# Mutating a minibinder against a protein adenylyltransferase

The target is a protein adenylyltransferase from Methanotrichaceae.

Target sequence: MGTEMTGSNKEEEGSLDEILYILSKNKPVLAERYKVKSLGVFGSQVRGEARRDSDVDILVEFEETPDLFRFMDLEDDLVALLRRRVDLVTKRALKGNIGKRILSEVVEV

Starting binder: MKEIKEEFKEYLKESYEKIIKKHGLEVIEKKRELFHELYSLIVRAESGWENEDNKEEFKKEKNELMAKLEKILEQ

Predicted starting complex, target first:
């Protein structure tokens, strides 16, 4: 029973906090490589509705709109970094009431 | 399941390549926003953002965007 007895918080990782940490740590490289202006997390992760196998919904804004292949390369890099399925959406593609709801809940990195 | 999303992504990649080959890079520059809108639509549909209040708007947006893509591919 050699258990770690450091005053660890019972709020375990695999949650929004871990996702935000990984994104924050890697943001400078992603910004340089893909001209990312901002990153945020939205959807079930933010609403506290995520399961362990839930996708991670990421909102991105670019300094310049990339072509589709570079956009998909970024999504693949995010999948590799997070070891989770990622749904990548650009801020400019948001429309209507759905877009307003996403913007109201997004947690910026 | 997520298989429908992956099939649609492949369709978008193929369509993008066809447009470049047929129409050149200048045309694809003008169509980047369309592809991002189509991609965003899939994510919103699979993430459960569609509801009874916006279901018809969502369907109309889908049909409009797909019609734009198909028209470009036919040219």
């Amino acid at each position: 029973m050699g258990t770690e007895m450091t005053g660890s918080n019972k709020e375990e990782e695999g949650s929004l906090d871990e996702i935000l940490y990984i994104l924050s740590k890697n943001k400078p490289v992603l910004a340089e490589r893909y001209k990312v202006k901002s990153l945020g997390v939205f959807g079930s992760q933010v609403r506290g509705e995520a399961r362990r196998d839930s996708d991670v919904d990421i909102l991105v804004e670019f300094e310049e709109t990339p072509d589709l292949f570079r956009f998909m390369d970024l999504e693949d890099d995010l999948v590799a970094l997070l070891r989770r399925r990622v749904d990548l959406v650009t801020k400019r593609a948001l429309k209507g009431n759905i877009g307003k709801r996403i913007l109201s809940e997004v947690v910026e990195v | 399941m997520k298989e429908i999303k992956e099939e649609f992504k492949e369709y978008l990649k193929e369509s993008y390549e066809k447009i470049i080959k047929k129409h050149g890079l200048e045309v694809i520059e003008k169509k980047r926003e369309l592809f991002h809108e189509l991609y965003s639509l899939i994510v919103r549909a699979e993430s459960g953002w569609e509801n009874e209040d916006n279901k018809e708007e969502f369907k109309k947006e889908k049909n409009e965007l797909m019609a734009k893509l198909e028209k470009i591919l036919e040219q």

All structures and binding outcomes here are predictions from a modeled interface, not measurements.

## Binder helices 1 and 2

If L to F at position 12 and E to Q at position 33 are made in the starting binder, binding is likely to be poorer. Neither version is placed reliably on the target, so contacts cannot explain why. The start remains the best design so far.

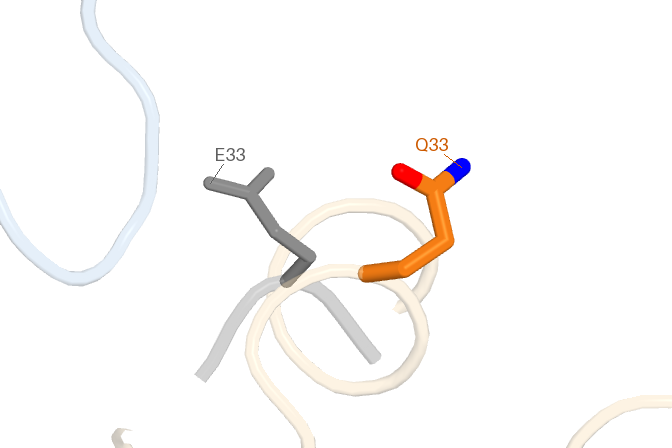
E to Q at binder position 33, with the old binder overlaid on the new pose, the old side chain gray and the new one orange; target residues, blue in close-ups, are too distant to appear. Throughout, dashed lines are the polar contacts of just the one model drawn; the text goes by what most predictions agree on, which may be fewer bonds.

K to T at position 9 likely disfavors complex formation. Threonine removes a charge from helix 1 and generally suits helices less well, but without a dependable pose either explanation is a guess. The binder keeps K9.

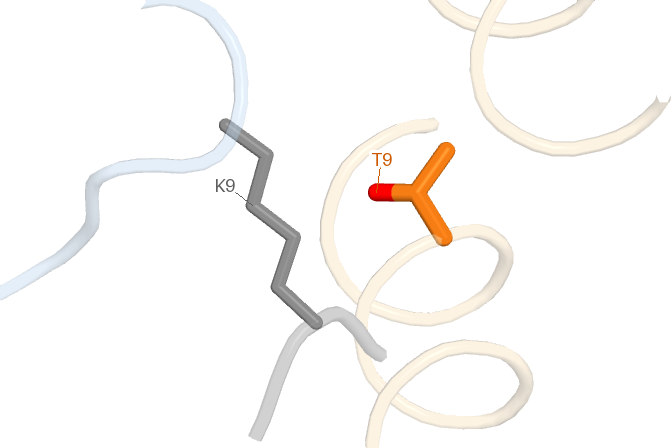
K to T at binder position 9, with the old binder overlaid on the new pose and no target residue in range.

When introduced together, K to S at position 2, K to I at position 13 and E to H at position 33 are predicted to impair binding. They span the opening loop and the first two helices, and the docking is still too uncertain to interpret. All are dropped.

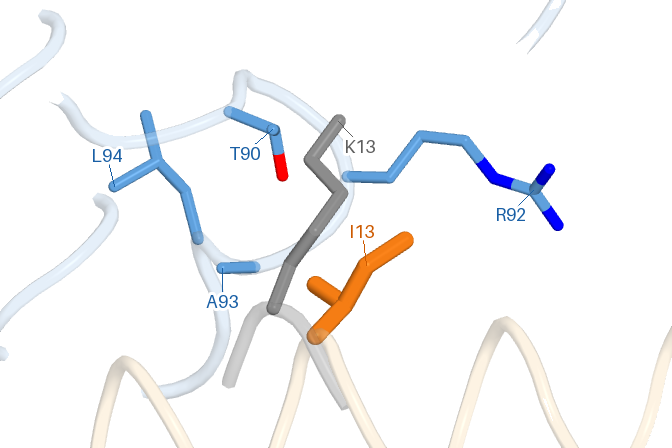
K to I at binder position 13, with the old binder overlaid on the new pose, beside target T90, R92, A93 and L94.

With E to Y at position 33 in place, the modeled binder appears to match the start. Trading an acid for an aromatic ring here on helix 2 leaves the pose unresolved, and the mutation is not kept.

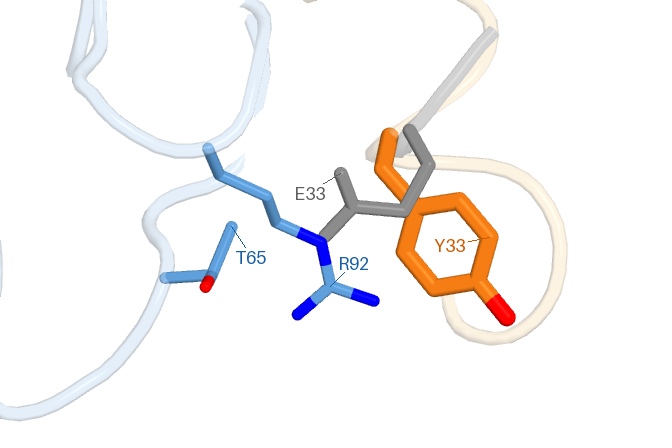
E to Y at binder position 33, with target T65 and R92.

## Around target residues 65 to 71

If E to A at position 17 and E to P at position 61 are made, binding is likely to be comparable. Proline could disturb helix 3, but with no trustworthy complex this says little about either site. Both glutamates stay.

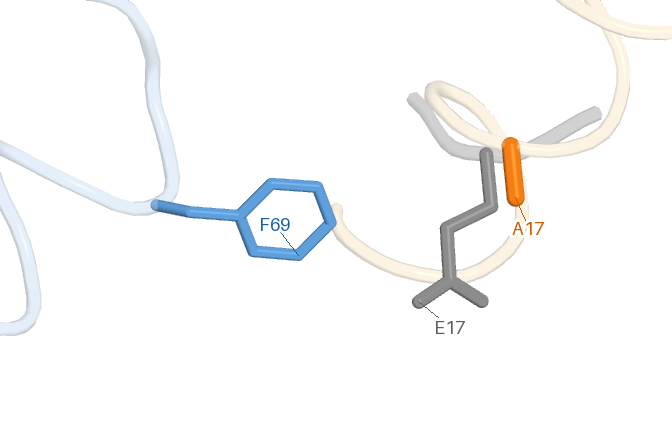
E to A at binder position 17, with target F69.

H to F at position 36 likely favors complex formation. The binder now has a well-defined pose, in which its F36, on helix 2, rests against target T65, P66, F71 and T90. A nonpolar ring plausibly suits this patch of rings and threonine methyl groups better than polar histidine does. This becomes the best design so far.

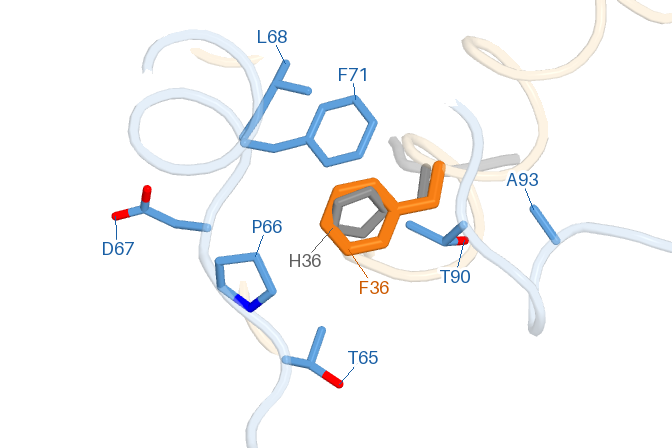
H to F at binder position 36, with target residues including T65, P66, F71 and T90.

When introduced into this binder, E to Y at position 17 and E to A at position 61 are predicted to impair binding severely. Beforehand, binder E17 lies against target F69, and binder E61 forms a salt bridge with target K95. Afterward, the pose is uncertain again. Crowding by tyrosine or loss of the bridge could be responsible, and neither mutation is kept.

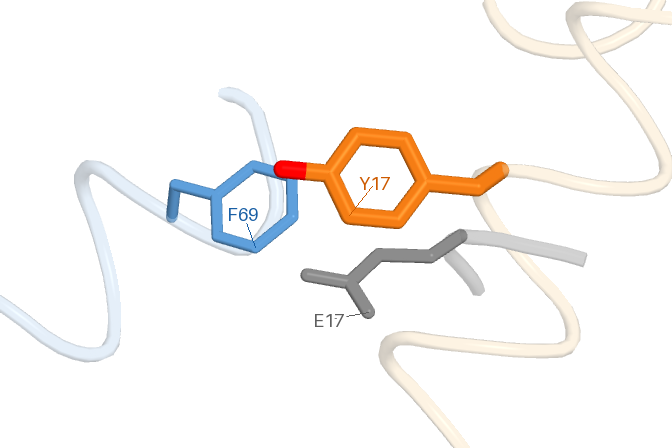
E to Y at binder position 17, with target F69.

## Helix 2 and the loop after it

With R to F at position 44, W to F at position 49 and N to T at position 54 in place, the binder is predicted to outbind the best design so far. Binder R44 and W49 both touch target I98. Their replacements reach further: F44 meets target V89, L94, I98 and I102, while F49, in the loop, meets target F42, G43, I98, R101, I102 and E105. Binder position 54 gives up a hydrogen bond to target N97.

Better coverage of a largely hydrophobic surface is a reasonable explanation, although no mutation is tested alone. All three carry forward.

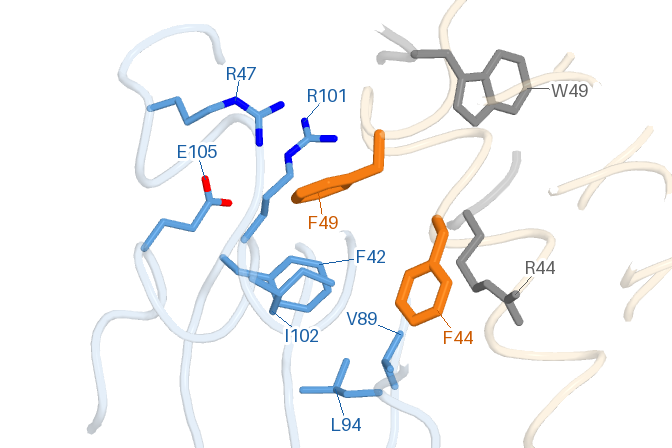
W to F at binder position 49 and R to F at position 44, with the old binder overlaid on the new pose, near target F42, V89, L94 and I102.

If V to I at position 43, S to K at position 47 and E to N at position 74 are made, binding is likely to be poorer. Binder I43 touches target D87 and V89 just as valine does, and position 74 has no lasting contact. Binder K47 forms a salt bridge with target D57, replacing serine's hydrogen bonds to target D57 and R47. Elsewhere, some packing against target L68 and F69 is lost. A new charge pair is no guarantee of improvement, and the design is discarded.

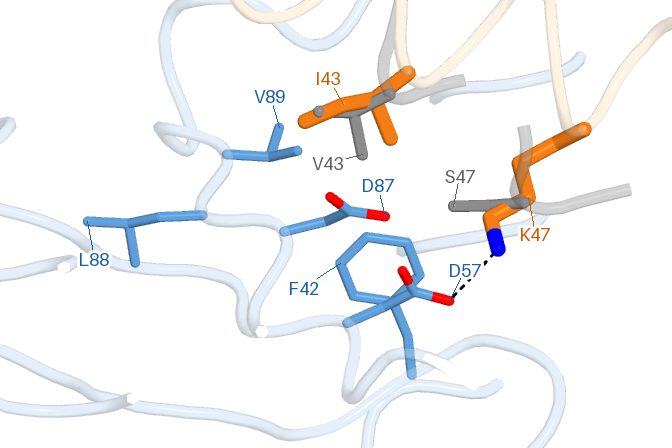
V to I at binder position 43 and S to K at position 47, near target D57, D87 and V89.

Combining Y to L at position 16, R to L at position 32 and F to Y at position 44 likely disfavors complex formation strongly. Binder Y16 covers target D67, L68 and F69 and hydrogen-bonds to the L68 backbone, whereas leucine only grazes L68. Binder L32 touches target L68 but cannot replace arginine's hydrogen bonds to the backbone of target T65 and P66. Binder Y44 gains target R101 and loses V89 and L94, perhaps because its hydroxyl fits poorly there. The whole pose shifts, which makes blame hard to assign, and nothing carries forward.

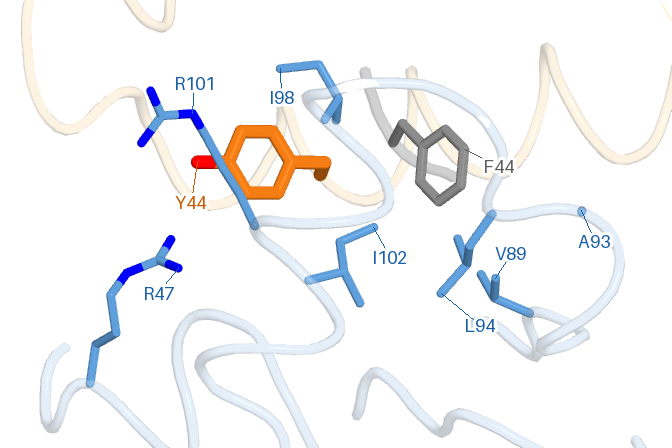
F to Y at binder position 44, near target V89, L94, I98, R101 and I102.

When introduced together, K to N at position 5, K to L at position 13, F to T at position 36 and F to Q at position 49 have little predicted effect on binding. Binder N5 loses the salt bridges to target D55 and D87, and binder T36 retains only target F71. On the other hand, binder L13 adds target L68, and binder Q49 exchanges most of the ring's packing for hydrogen bonds to target R47, D57 and R101. Gains may be offsetting losses, so the mutations need not be neutral individually. The best design so far stands.

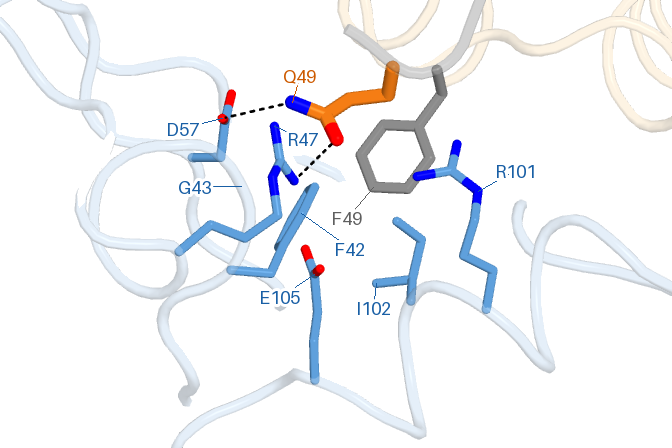
F to Q at binder position 49, near target F42, R47, D57 and R101.

## Along helix 2 and across to helix 3

With Y to L at position 39 in place, the modeled binder appears to match the best design so far. Binder Y39 contacts target L68, F71, M72 and E75 and hydrogen-bonds to E75, while leucine reaches only target F71. The contacts do not explain why that loss is tolerated. Tyrosine stays.

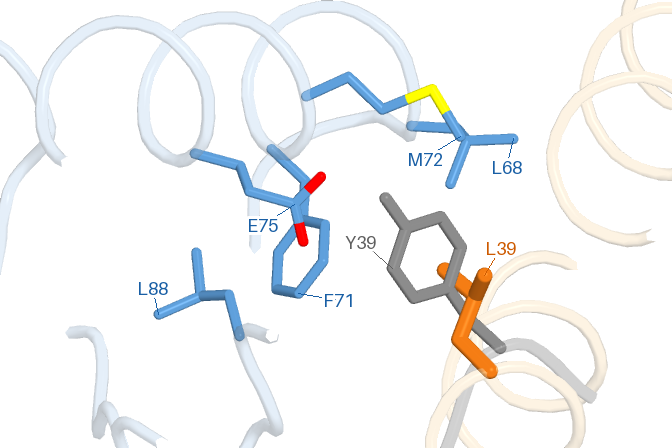
Y to L at binder position 39, with target L68, F71, M72, E75 and L88.

If R to N at position 32 and E to V at position 50 are made, binding is likely to be far better. The direct contacts do not account for it: binder N32 loses arginine's hydrogen bonds to the target backbone and merely brushes target residues 65 to 68, while loop position 50 has no stable contact before or after.

Elsewhere, binder F36 gains target L68, binder T54 gains target I98, and binder E57 gains target G96. One inference is that the binder seats better as a whole. Both mutations are kept.

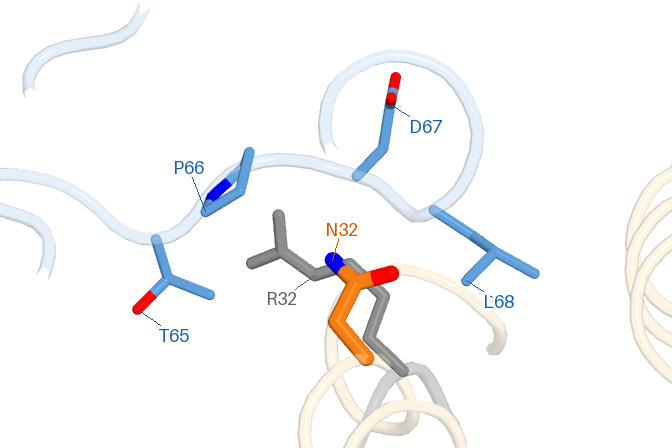
R to N at binder position 32, with target T65, P66, D67 and L68.

Pairing E to A at position 33 with E to D at position 61 likely leaves complex formation about the same. Alanine removes a salt bridge to target R92, while binder D61 rests against target K95, which the glutamate only skims in this background. The bridge may be worth little, as is common near solvent, or the effects may cancel. Neither mutation is adopted.

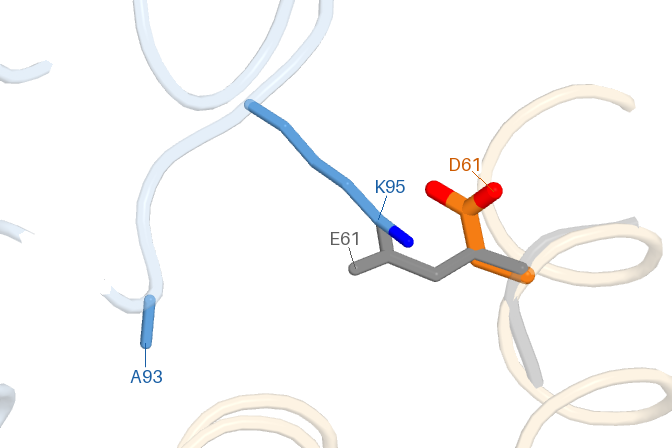
E to D at binder position 61, with target A93 and K95.

When introduced into this binder, E to P at position 3, I to V at position 28, V to I at position 43 and S to N at position 47 are predicted to improve binding. Binder positions 3 and 28 make no persistent contact, and I43 keeps valine's partners. Binder N47 hydrogen-bonds to target D57 and D87, where serine engages target D57 and R47.

Isoleucine at position 43 also appears in the poorer design with lysine at 47, which hints that a compact amide suits these acids better than a long cation. The accompanying mutations leave that unproven. All four carry forward.

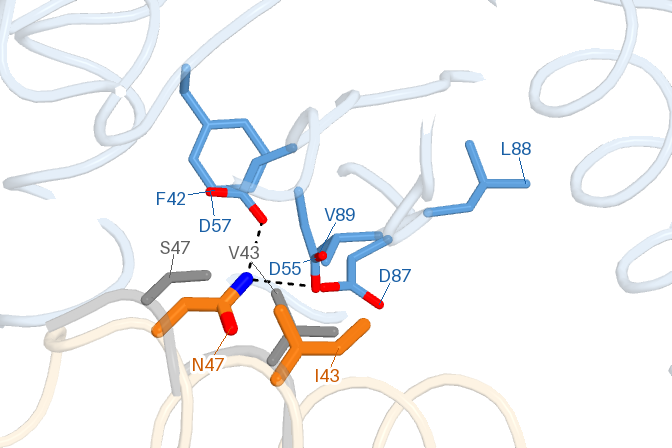
V to I at binder position 43 and S to N at position 47, near target D57, D87 and V89.

With E to F at position 33 and Y to V at position 39 in place, the binder is predicted to fall far short of the best design so far. Binder F33 still touches target R92 but loses the salt bridge to it and a hydrogen bond to target T65. Binder V39 hardly reaches target F71 and L88, giving up tyrosine's broad packing and its hydrogen bond to target E75. Since leucine is tolerated at 39, valine may be too short or too poor a helix former, though the ring at 33 could also be responsible. The design is set aside.

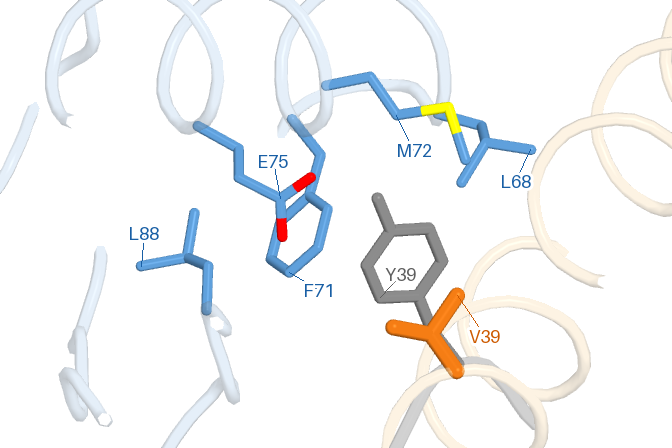
Y to V at binder position 39, with target L68, F71, M72, E75 and L88.

## The whole interface

The best design overall carries P3, V28, N32, F36, I43, F44, N47, F49, V50 and T54. It has a confidently modeled interface and is predicted to bind far better than the start.

Final binder: MKPIKEEFKEYLKESYEKIIKKHGLEVVEKKNELFFELYSLIIFAENGFVNEDTKEEFKKEKNELMAKLEKILEQ

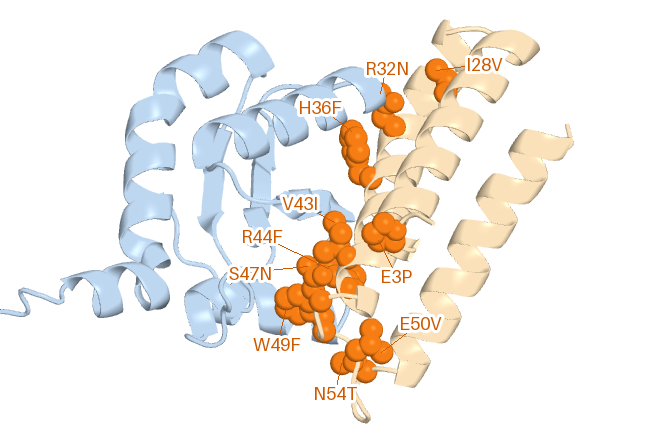
The final complex, with the target pale blue, the binder pale orange and side chains that differ from the start as orange spheres.

The predictions favor nonpolar coverage of two target patches. Around target P66, L68, F69 and F71, the binder supplies Y16, F36 and Y39. Phenylalanine at 36 is the only gain isolated by a single mutation, and position 39 accepts leucine as well as tyrosine. Around target F42, V89, L94, I98 and I102, the binder supplies F44 and F49. The rings at 36 and 49 can be replaced at little predicted cost in one combination that adds other contacts.

Around these patches, the favored design uses complementary polar groups. Binder K5 and K9 pair with the target acids D55, E75 and D87, and binder N47 hydrogen-bonds to target D57 and D87. Binder E33 pairs with target R92, and binder E37 and E61 with target K95. The predictions also strongly favor binder N32 together with V50, possibly through indirect effects.

The combinations they most disfavor in the binder are Y17 with A61, L16 with L32 and Y44, and F33 with V39. Each removes a salt bridge or hydrogen bonds while also disturbing packing, so the safer predicted course is to keep both patches covered and their polar neighbors paired.